# Designing a minibinder against a Nocardia DUF397 protein

The target is a DUF397 domain-containing protein from Nocardia.

Target sequence: MTPTIRPRWTISSHSGGNGGECVEVDLVSDPVRIRDTKFQRNPRNKGKAQPQIAVPANLWPEVCNLAVSMVSRQVSDALSVTIHPDGSATFSGRQATLFYTPAEMDAFAKGVVDGEFDLS

Starting binder: ESLEAFARRVLSEEKSPENRRLLAEGIDLLFRMLRGEISEREYHRQVLEKPYEVRKRLAPVEQYAKANNQ

Folding the sequences together gives this model.
């Protein structure tokens, strides 16, 4: 029995629409990587490298818990999570800053609670 | 100030009757979790079903409980 090749990027099953606005996470690589599906939907970004944030695997559970509990924190010297009053969030890394709408964060948090973003 | 008094104060500050009802439900879930009647995962699963405006009000009560539990 050969395991099916998993897609590198995971999105929450709770995302609305066709995955065009969601937190997209690479759980296969170490470090874990986060990117924003909205970036490539903007035609002004055509041809630009998609920004990513690297999250060391040992810090990934903390990042997930911050999203679920709606808590802002400087997770390390290179990584912070800011939850805004409207439920949107900013993830800041060394080389990228990503913004997620309240709906994207809601879907991500629900996915976390369902175990969809657990590391294997 | 006790967790119960803080929770009651947060609840009284919610102006919308529907949101106040939903917030009361969320506070009840929190206390059930603290009593061991439901798990932390189950608590979050149910709370995440509520509107964001309710969850926003509930988050400080949750953090207060963590800081003063215990």
């Amino acid at each position: 029995m050969t395991p099916t090749i998993r897609p590198r990027w995971t999105i929450s099953s709770h995302s609305g629409g066709n995955g065009g606005e969601c937190v997209e996470v690479d759980l296969v690589s170490d470090p874990v990587r986060i990117r924003d599906t909205k970036f490539q939907r903007n035609p002004r970004n055509k041809g630009k490298a998609q920004p990513q944030i690297a999250v060391p695997a040992n810090l990934w559970p903390e990042v997930c818990n911050l999203a679920v509990s709606m808590v802002s924190r400087q997770v390390s010297d290179a990584l912070s999570v800011t939850i805004h009053p409207d439920g949107s969030a900013t993830f800041s890394g060394r080389q990228a800053t990503l913004f997620y709408t309240p709906a994207e964060m809601d879907a991500f948090a629900k996915g976390v609670v369902d175990g969809e973003f657990d590391l294997s | 100030e006790s967790l119960e008094a803080f929770a009651r104060r947060v609840l009284s500050e919610e102006k919308s009757p529907e949101n106040r009802r939903l917030l009361a439900e969320g506070i009840d879930l929190l206390f059930r979790m603290l009593r061991g009647e439901i798990s932390e995962r189950e608590y979050h699963r149910q709370v995440l079903e509520k509107p964001y405006e309710v969850r926003k009000r509930l988050a400080p009560v949750e953090q207060y409980a963590k800081a003063n539990n215990q």

All structures here are computed, and every outcome is inferred from them rather than measured.

## Binder helices 3 and 4

The first mutant changes Leu48 to Tyr in binder helix 3. The starting design has no reliable placement on the target, so the leucine's partners are unknown. The mutant comes out behind in the prediction. It has no reliable placement either, leaving no contacts to explain the loss.

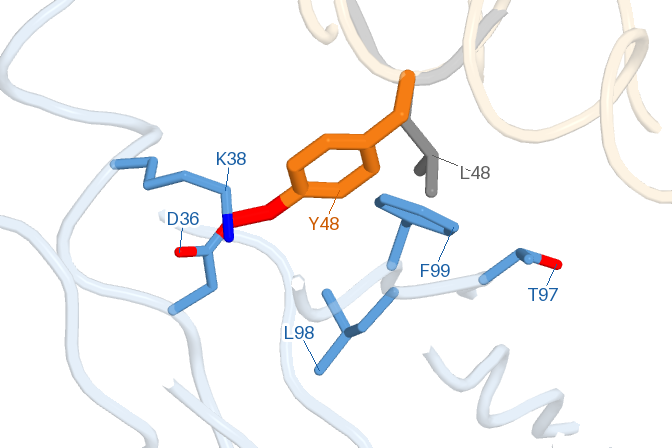
Leu48 to Tyr, with the old binder overlaid on the new pose, the old side chain gray, the new one orange, and target Asp36, Lys38, Thr97, Leu98 and Phe99 blue. Here and below, any dashes link polar atoms that lie close in one sampled model; the text goes by what most predictions agree on, which may be fewer bonds.

In helix 4, Tyr52 to Lys replaces an aromatic ring, also without known partners, with a flexible, positively charged chain. This underperforms the starting design in silico. The binder's position remains uncertain, and so does the reason.

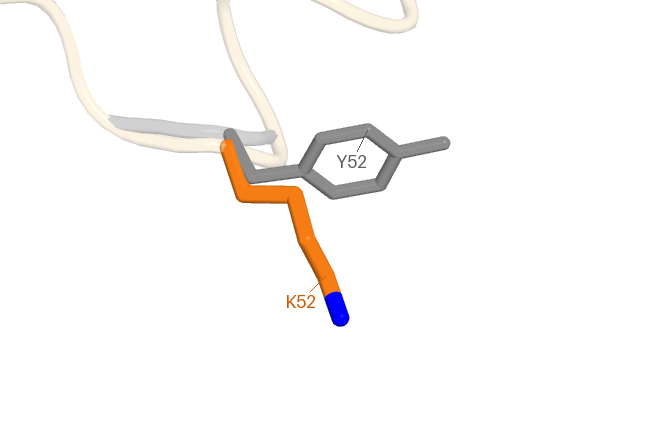
Tyr52 to Lys, with the old binder overlaid on the new pose and no target residue near enough to draw.

Arg41 to Ile puts a branched hydrocarbon in helix 3, where the arginine's contacts are likewise undefined. The result is a predicted loss, again with no trustworthy interface to interpret.

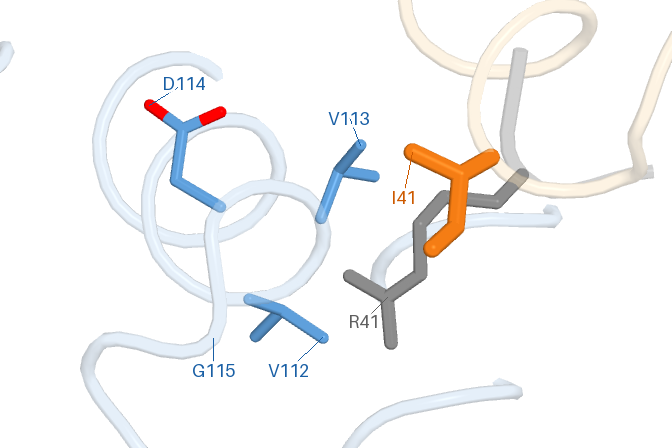
Arg41 to Ile, with target Val112, Val113, Asp114 and Gly115.

Tyr52 to Phe removes only a hydroxyl group from the still unplaced starting design. The predicted gain is large, and this mutant becomes the running best. The binder now takes a definite position, with Phe52 against target Met70, Pro85, Asp86 and Gly87. This patch probably favors a nonpolar group, since burying a hydroxyl without a hydrogen-bond partner is costly.

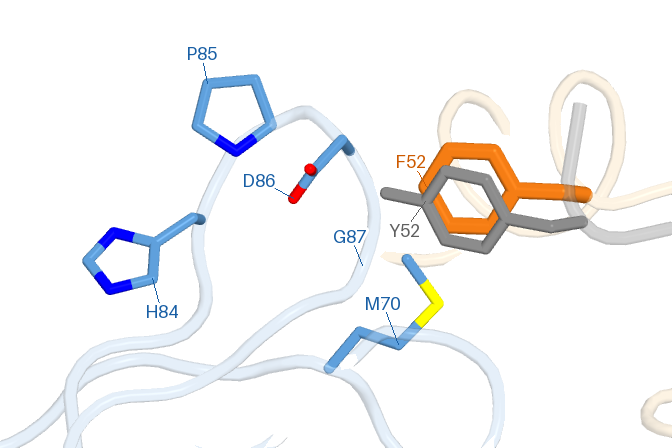
Tyr52 to Phe, with target Met70, His84, Pro85, Asp86 and Gly87.

## The surface from target Met70 to Val113

One mutant combines Leu48 to Ala, Phe52 to Tyr and Arg55 to Tyr. In the running best, Leu48 rests on target Ala109, Lys110 and Val113, and Phe52 covers the patch beside target Met70. Binder Arg55 lies against that methionine and forms a salt bridge with target Asp106. The modelled interface deteriorates sharply, and the binder loses its defined position. The restored hydroxyl may contribute, but this mutant cannot separate the three effects.

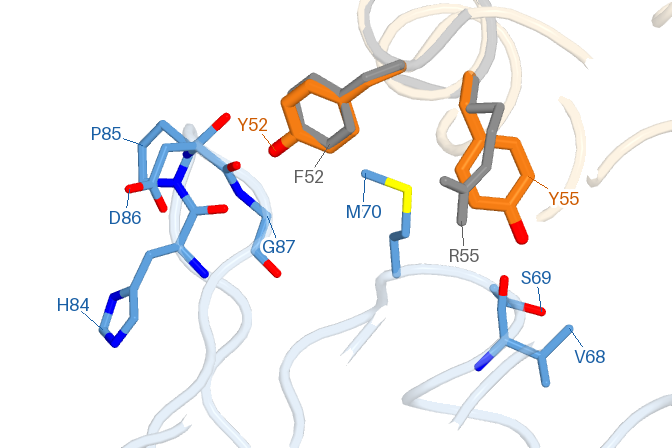
Phe52 to Tyr and Arg55 to Tyr, overlaid on the earlier pose, with target residues including Met70, Pro85 and Asp86.

Arg55 to Tyr alone replaces the side chain that bridges target Met70 and Asp106. It is far inferior by the score, with no dependable docking, so this mutation is damaging even without the other two. Arginine likely suits the site because its hydrocarbon stem can meet methionine while its charged tip pairs with aspartate. Tyrosine cannot supply that charge.

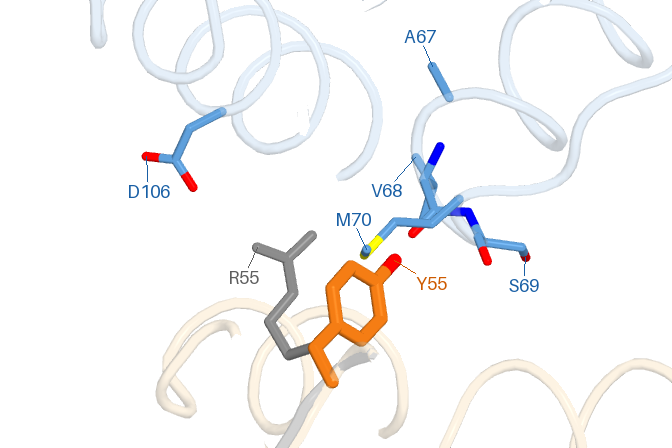
Arg55 to Tyr, overlaid on the earlier pose, with target residues including Met70 and Asp106.

Leu48 to Phe enlarges the side chain facing target Ala109, Lys110 and Val113 while keeping it nonpolar. A large predicted loss follows, and the placement becomes uncertain. Hydrophobicity alone seems insufficient: a rigid ring may not fit where leucine nestles against the target helix.

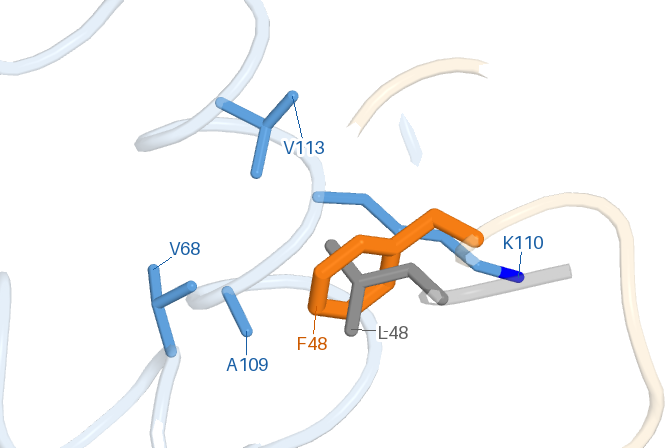
Leu48 to Phe, with target Val68, Ala109, Lys110 and Val113.

Arg45 to Ile, Leu48 to Ala and Phe52 to Leu come together. Binder Arg45 and Leu48 both touch target Val113, while Phe52 sits by target Met70. The mutant comes out far behind in the prediction and finds no settled position. Shrinking side chains on both helices may remove too much packing, though no single mutation can be blamed.

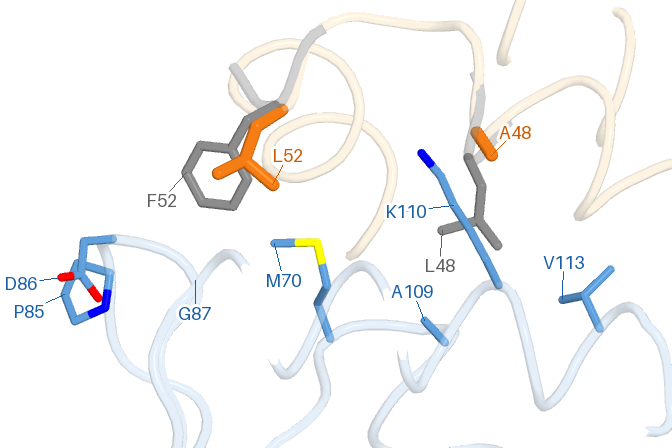
Phe52 to Leu and Leu48 to Ala, overlaid on the earlier pose, with target residues including Met70, Gly87, Ala109 and Val113.

Arg45 to Leu changes only the arginine in that set, which leans on target Val113. It underperforms heavily in silico, and the complex is no longer well defined. Leucine might seem a natural neighbor for valine, but target Asp114 is also nearby, so the site may prefer a long, positive side chain.

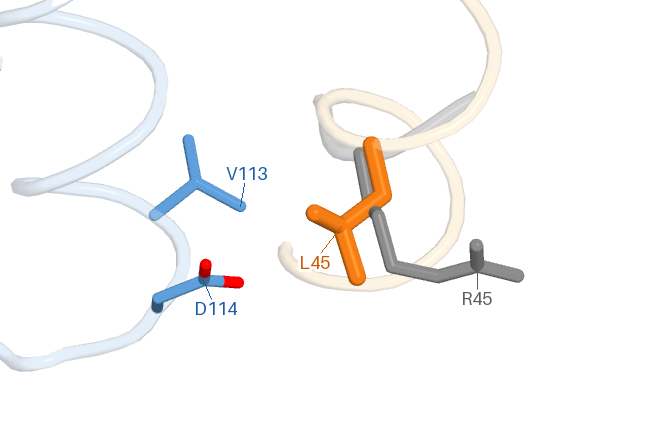
Arg45 to Leu, with target Val113 and Asp114.

Arg41 to Gln neutralizes a residue that touches target Val113 and forms a salt bridge with target Asp118. The prediction is essentially level, and the running best keeps its arginine. Gln41 hydrogen-bonds to the backbone of target Val113, and binder His44 gains contact with that valine, while binder Glu62 loses its hydrogen bond to target Ser69. The new contacts plausibly offset the lost ones.

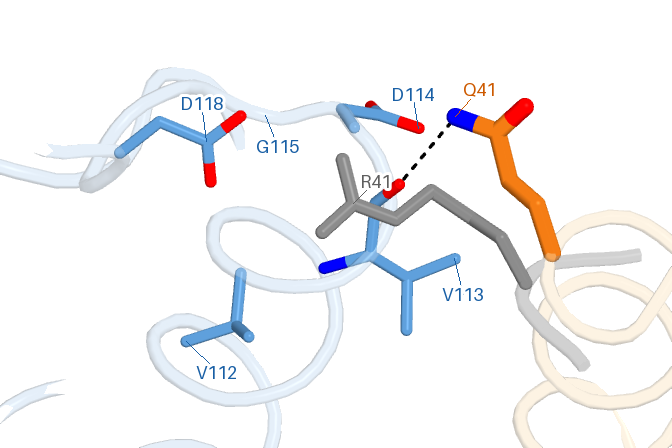
Arg41 to Gln, with target residues including Val113, Asp114 and Asp118.

## Target Ser69 and the helix bearing Val113

Another mutant joins Leu48 to Val, Arg55 to Leu and Lys66 to Met. Leu48 sits on the target helix around Val113, Arg55 engages target Met70 and Asp106, and Lys66 only grazes target Ser69. The combination is far inferior by the score and cannot be placed reliably. Losing the salt bridge and shortening residue 48 are both plausible causes, but neither is isolated here.

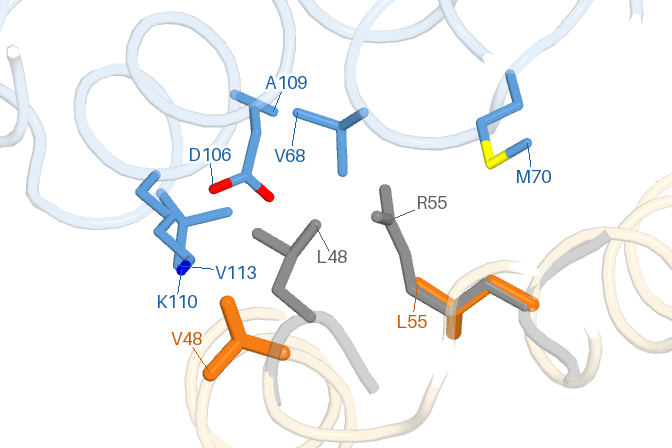
Leu48 to Val and Arg55 to Leu, overlaid on the earlier pose, with target residues including Met70, Asp106 and Val113.

Ala59 to Arg puts a long, charged side chain in helix 4, where alanine just brushes target Ser69 and Met70. The modelled interface deteriorates greatly. Arg59 does contact both residues and hydrogen-bonds to the Ser69 backbone. Elsewhere, however, binder Arg41 and Gln63 lose their packing on target Val113 and Val71 respectively, and binder Glu62 loses its bond to Ser69. Binder Lys66 also comes near target Arg73, a like charge. The bulky arginine probably shifts the binder, costing more than it adds locally.

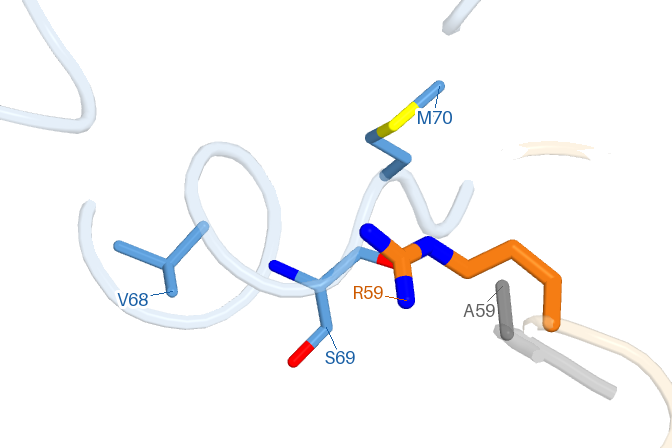
Ala59 to Arg, with target Val68, Ser69 and Met70.

Arg45 to His replaces the arginine beside target Val113 with a shorter, mostly neutral ring. This is a predicted loss, though milder than with leucine. His45 still touches Val113 and hydrogen-bonds to target Asp114, and binder His44 also reaches the valine. Meanwhile, binder Arg41 loses its salt bridge to target Asp118, and binder Glu62 its bond to target Ser69. A polar ring may only partly replace arginine's reach and charge.

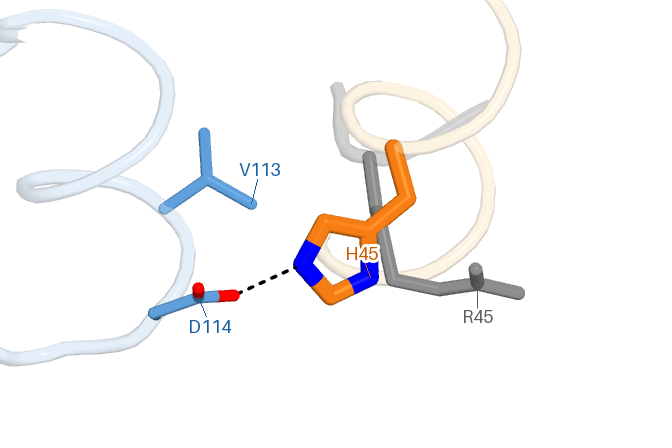
Arg45 to His, with target Val113 and Asp114.

Leu48 to Glu brings a negative charge to the contact with target Ala109, Lys110 and Val113. The mutant falls far behind in the prediction, with no clear binding geometry. Despite the nearby lysine, the site appears to act as a nonpolar surface, where stripping water from a carboxylate would be expensive.

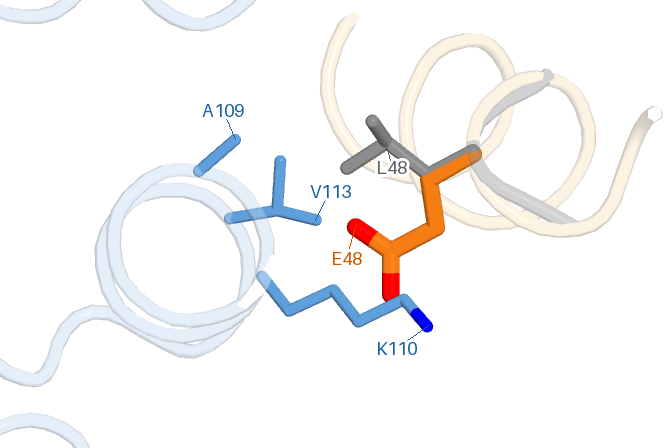
Leu48 to Glu, overlaid on the earlier pose, with target Ala109, Lys110 and Val113.

Ala59 to Thr adds a hydroxyl and a methyl group at the light contact with target Ser69 and Met70. It outperforms the running best in silico and is carried forward alongside Phe52. Thr59 hydrogen-bonds to the Ser69 backbone, while binder Glu62 gives up its bond to that serine. Arginine reaches the same backbone, so threonine's advantage is probably that it does so compactly, with little disturbance elsewhere.

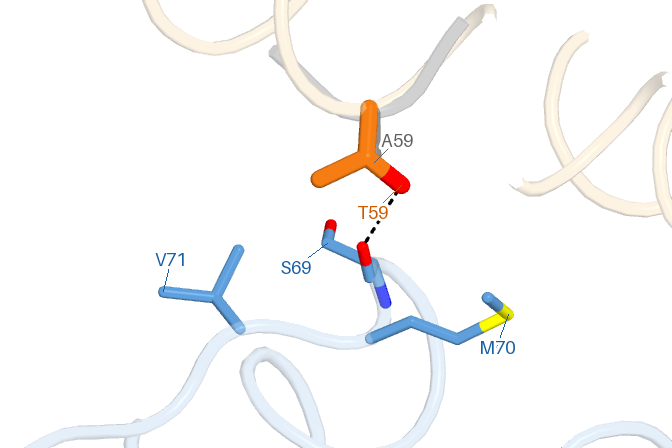
Ala59 to Thr, with target Ser69, Met70 and Val71.

## The binder's connecting loop and the target's Pro85 loop

Lys50 to Met alters the loop between binder helices 3 and 4, where lysine has no persistent target contact. The prediction is about unchanged, and the mutation is not kept. Methionine also finds no regular partner, which likely explains the indifference.

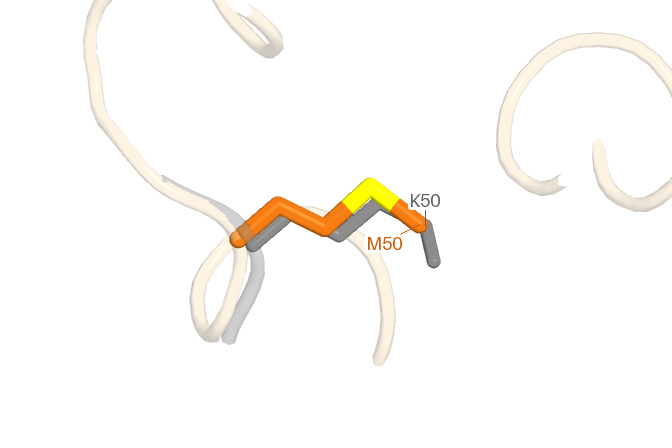
Lys50 to Met, with no target residue near enough to draw.

Leu30 to Phe, Phe52 to Ile and Lys56 to Arg are made together. Leu30, in helix 2, has no lasting target contact. Phe52 now touches target Met70, Asp86 and Gly87, and Lys56 hydrogen-bonds to the backbone of target Pro85. The mutant is superior by the score, and all three mutations are kept.

Phe30 stays out of the interface, Ile52 retains contact with Met70 and Gly87, and Arg56 keeps the backbone bond while also lying against Pro85. Binder His44 gains contact with target Val113, binder Glu49 forms a salt bridge with target Lys110, and binder Arg41 loses its bridge to target Asp118. A closer fit at the target loop may help helix 3 settle, but the credit belongs to the combination.

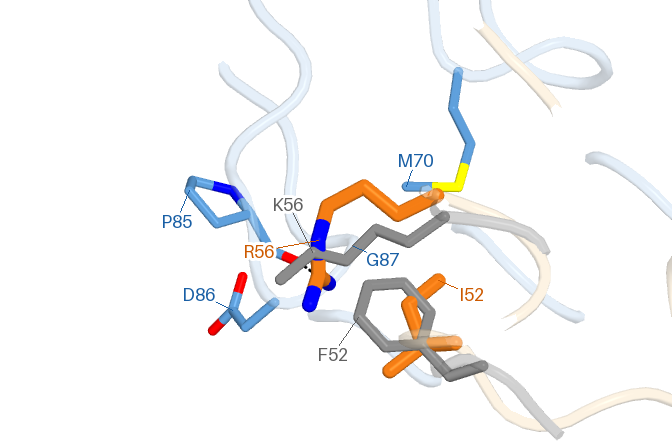
Phe52 to Ile and Lys56 to Arg, with target Met70, Pro85, Asp86 and Gly87.

## The interface as a whole

The best design overall differs from the start by Leu30 to Phe, Tyr52 to Ile, Lys56 to Arg and Ala59 to Thr. It comes out far ahead of the start in the prediction, with a well-defined modelled interface.

Final binder: ESLEAFARRVLSEEKSPENRRLLAEGIDLFFRMLRGEISEREYHRQVLEKPIEVRRRLTPVEQYAKANNQ

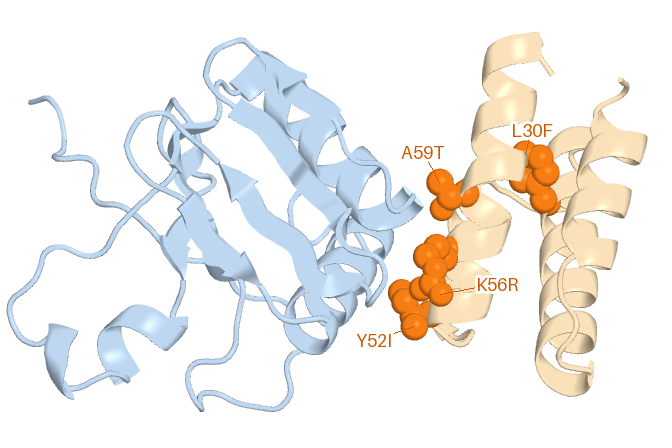
The final complex, with the target pale blue, the binder pale orange and side chains that differ from the start as orange spheres.

On binder helix 3, the predictions favor leucine at 48 against target Ala109, Lys110 and Val113. Around it, His44 meets target Val68 and Val113, and Glu49 pairs with target Lys110. Position 41 seems to need a long polar side chain: glutamine is tolerated, and arginine ends up bonding to the target's Val113 backbone and pairing with Asp114. Arginine is also preferred at 45, although the final contacts do not show why.

On helix 4, they favor a nonpolar residue at 52 against target Met70 and Gly87, either phenylalanine or, with its accompanying mutations, isoleucine. Arg55 links target Met70 and Asp106, and a long basic residue at 56 reaches the target's Pro85 backbone. A small hydrogen-bond donor at 59 meets the target's Ser69 backbone, while Gln63 rests on target Val71.

The predictions disfavor aromatic or acidic residues at binder position 48, tyrosine or lysine at 52, tyrosine at 55, a long charged side chain at 59, and plain hydrocarbons in place of the arginines at 41 and 45.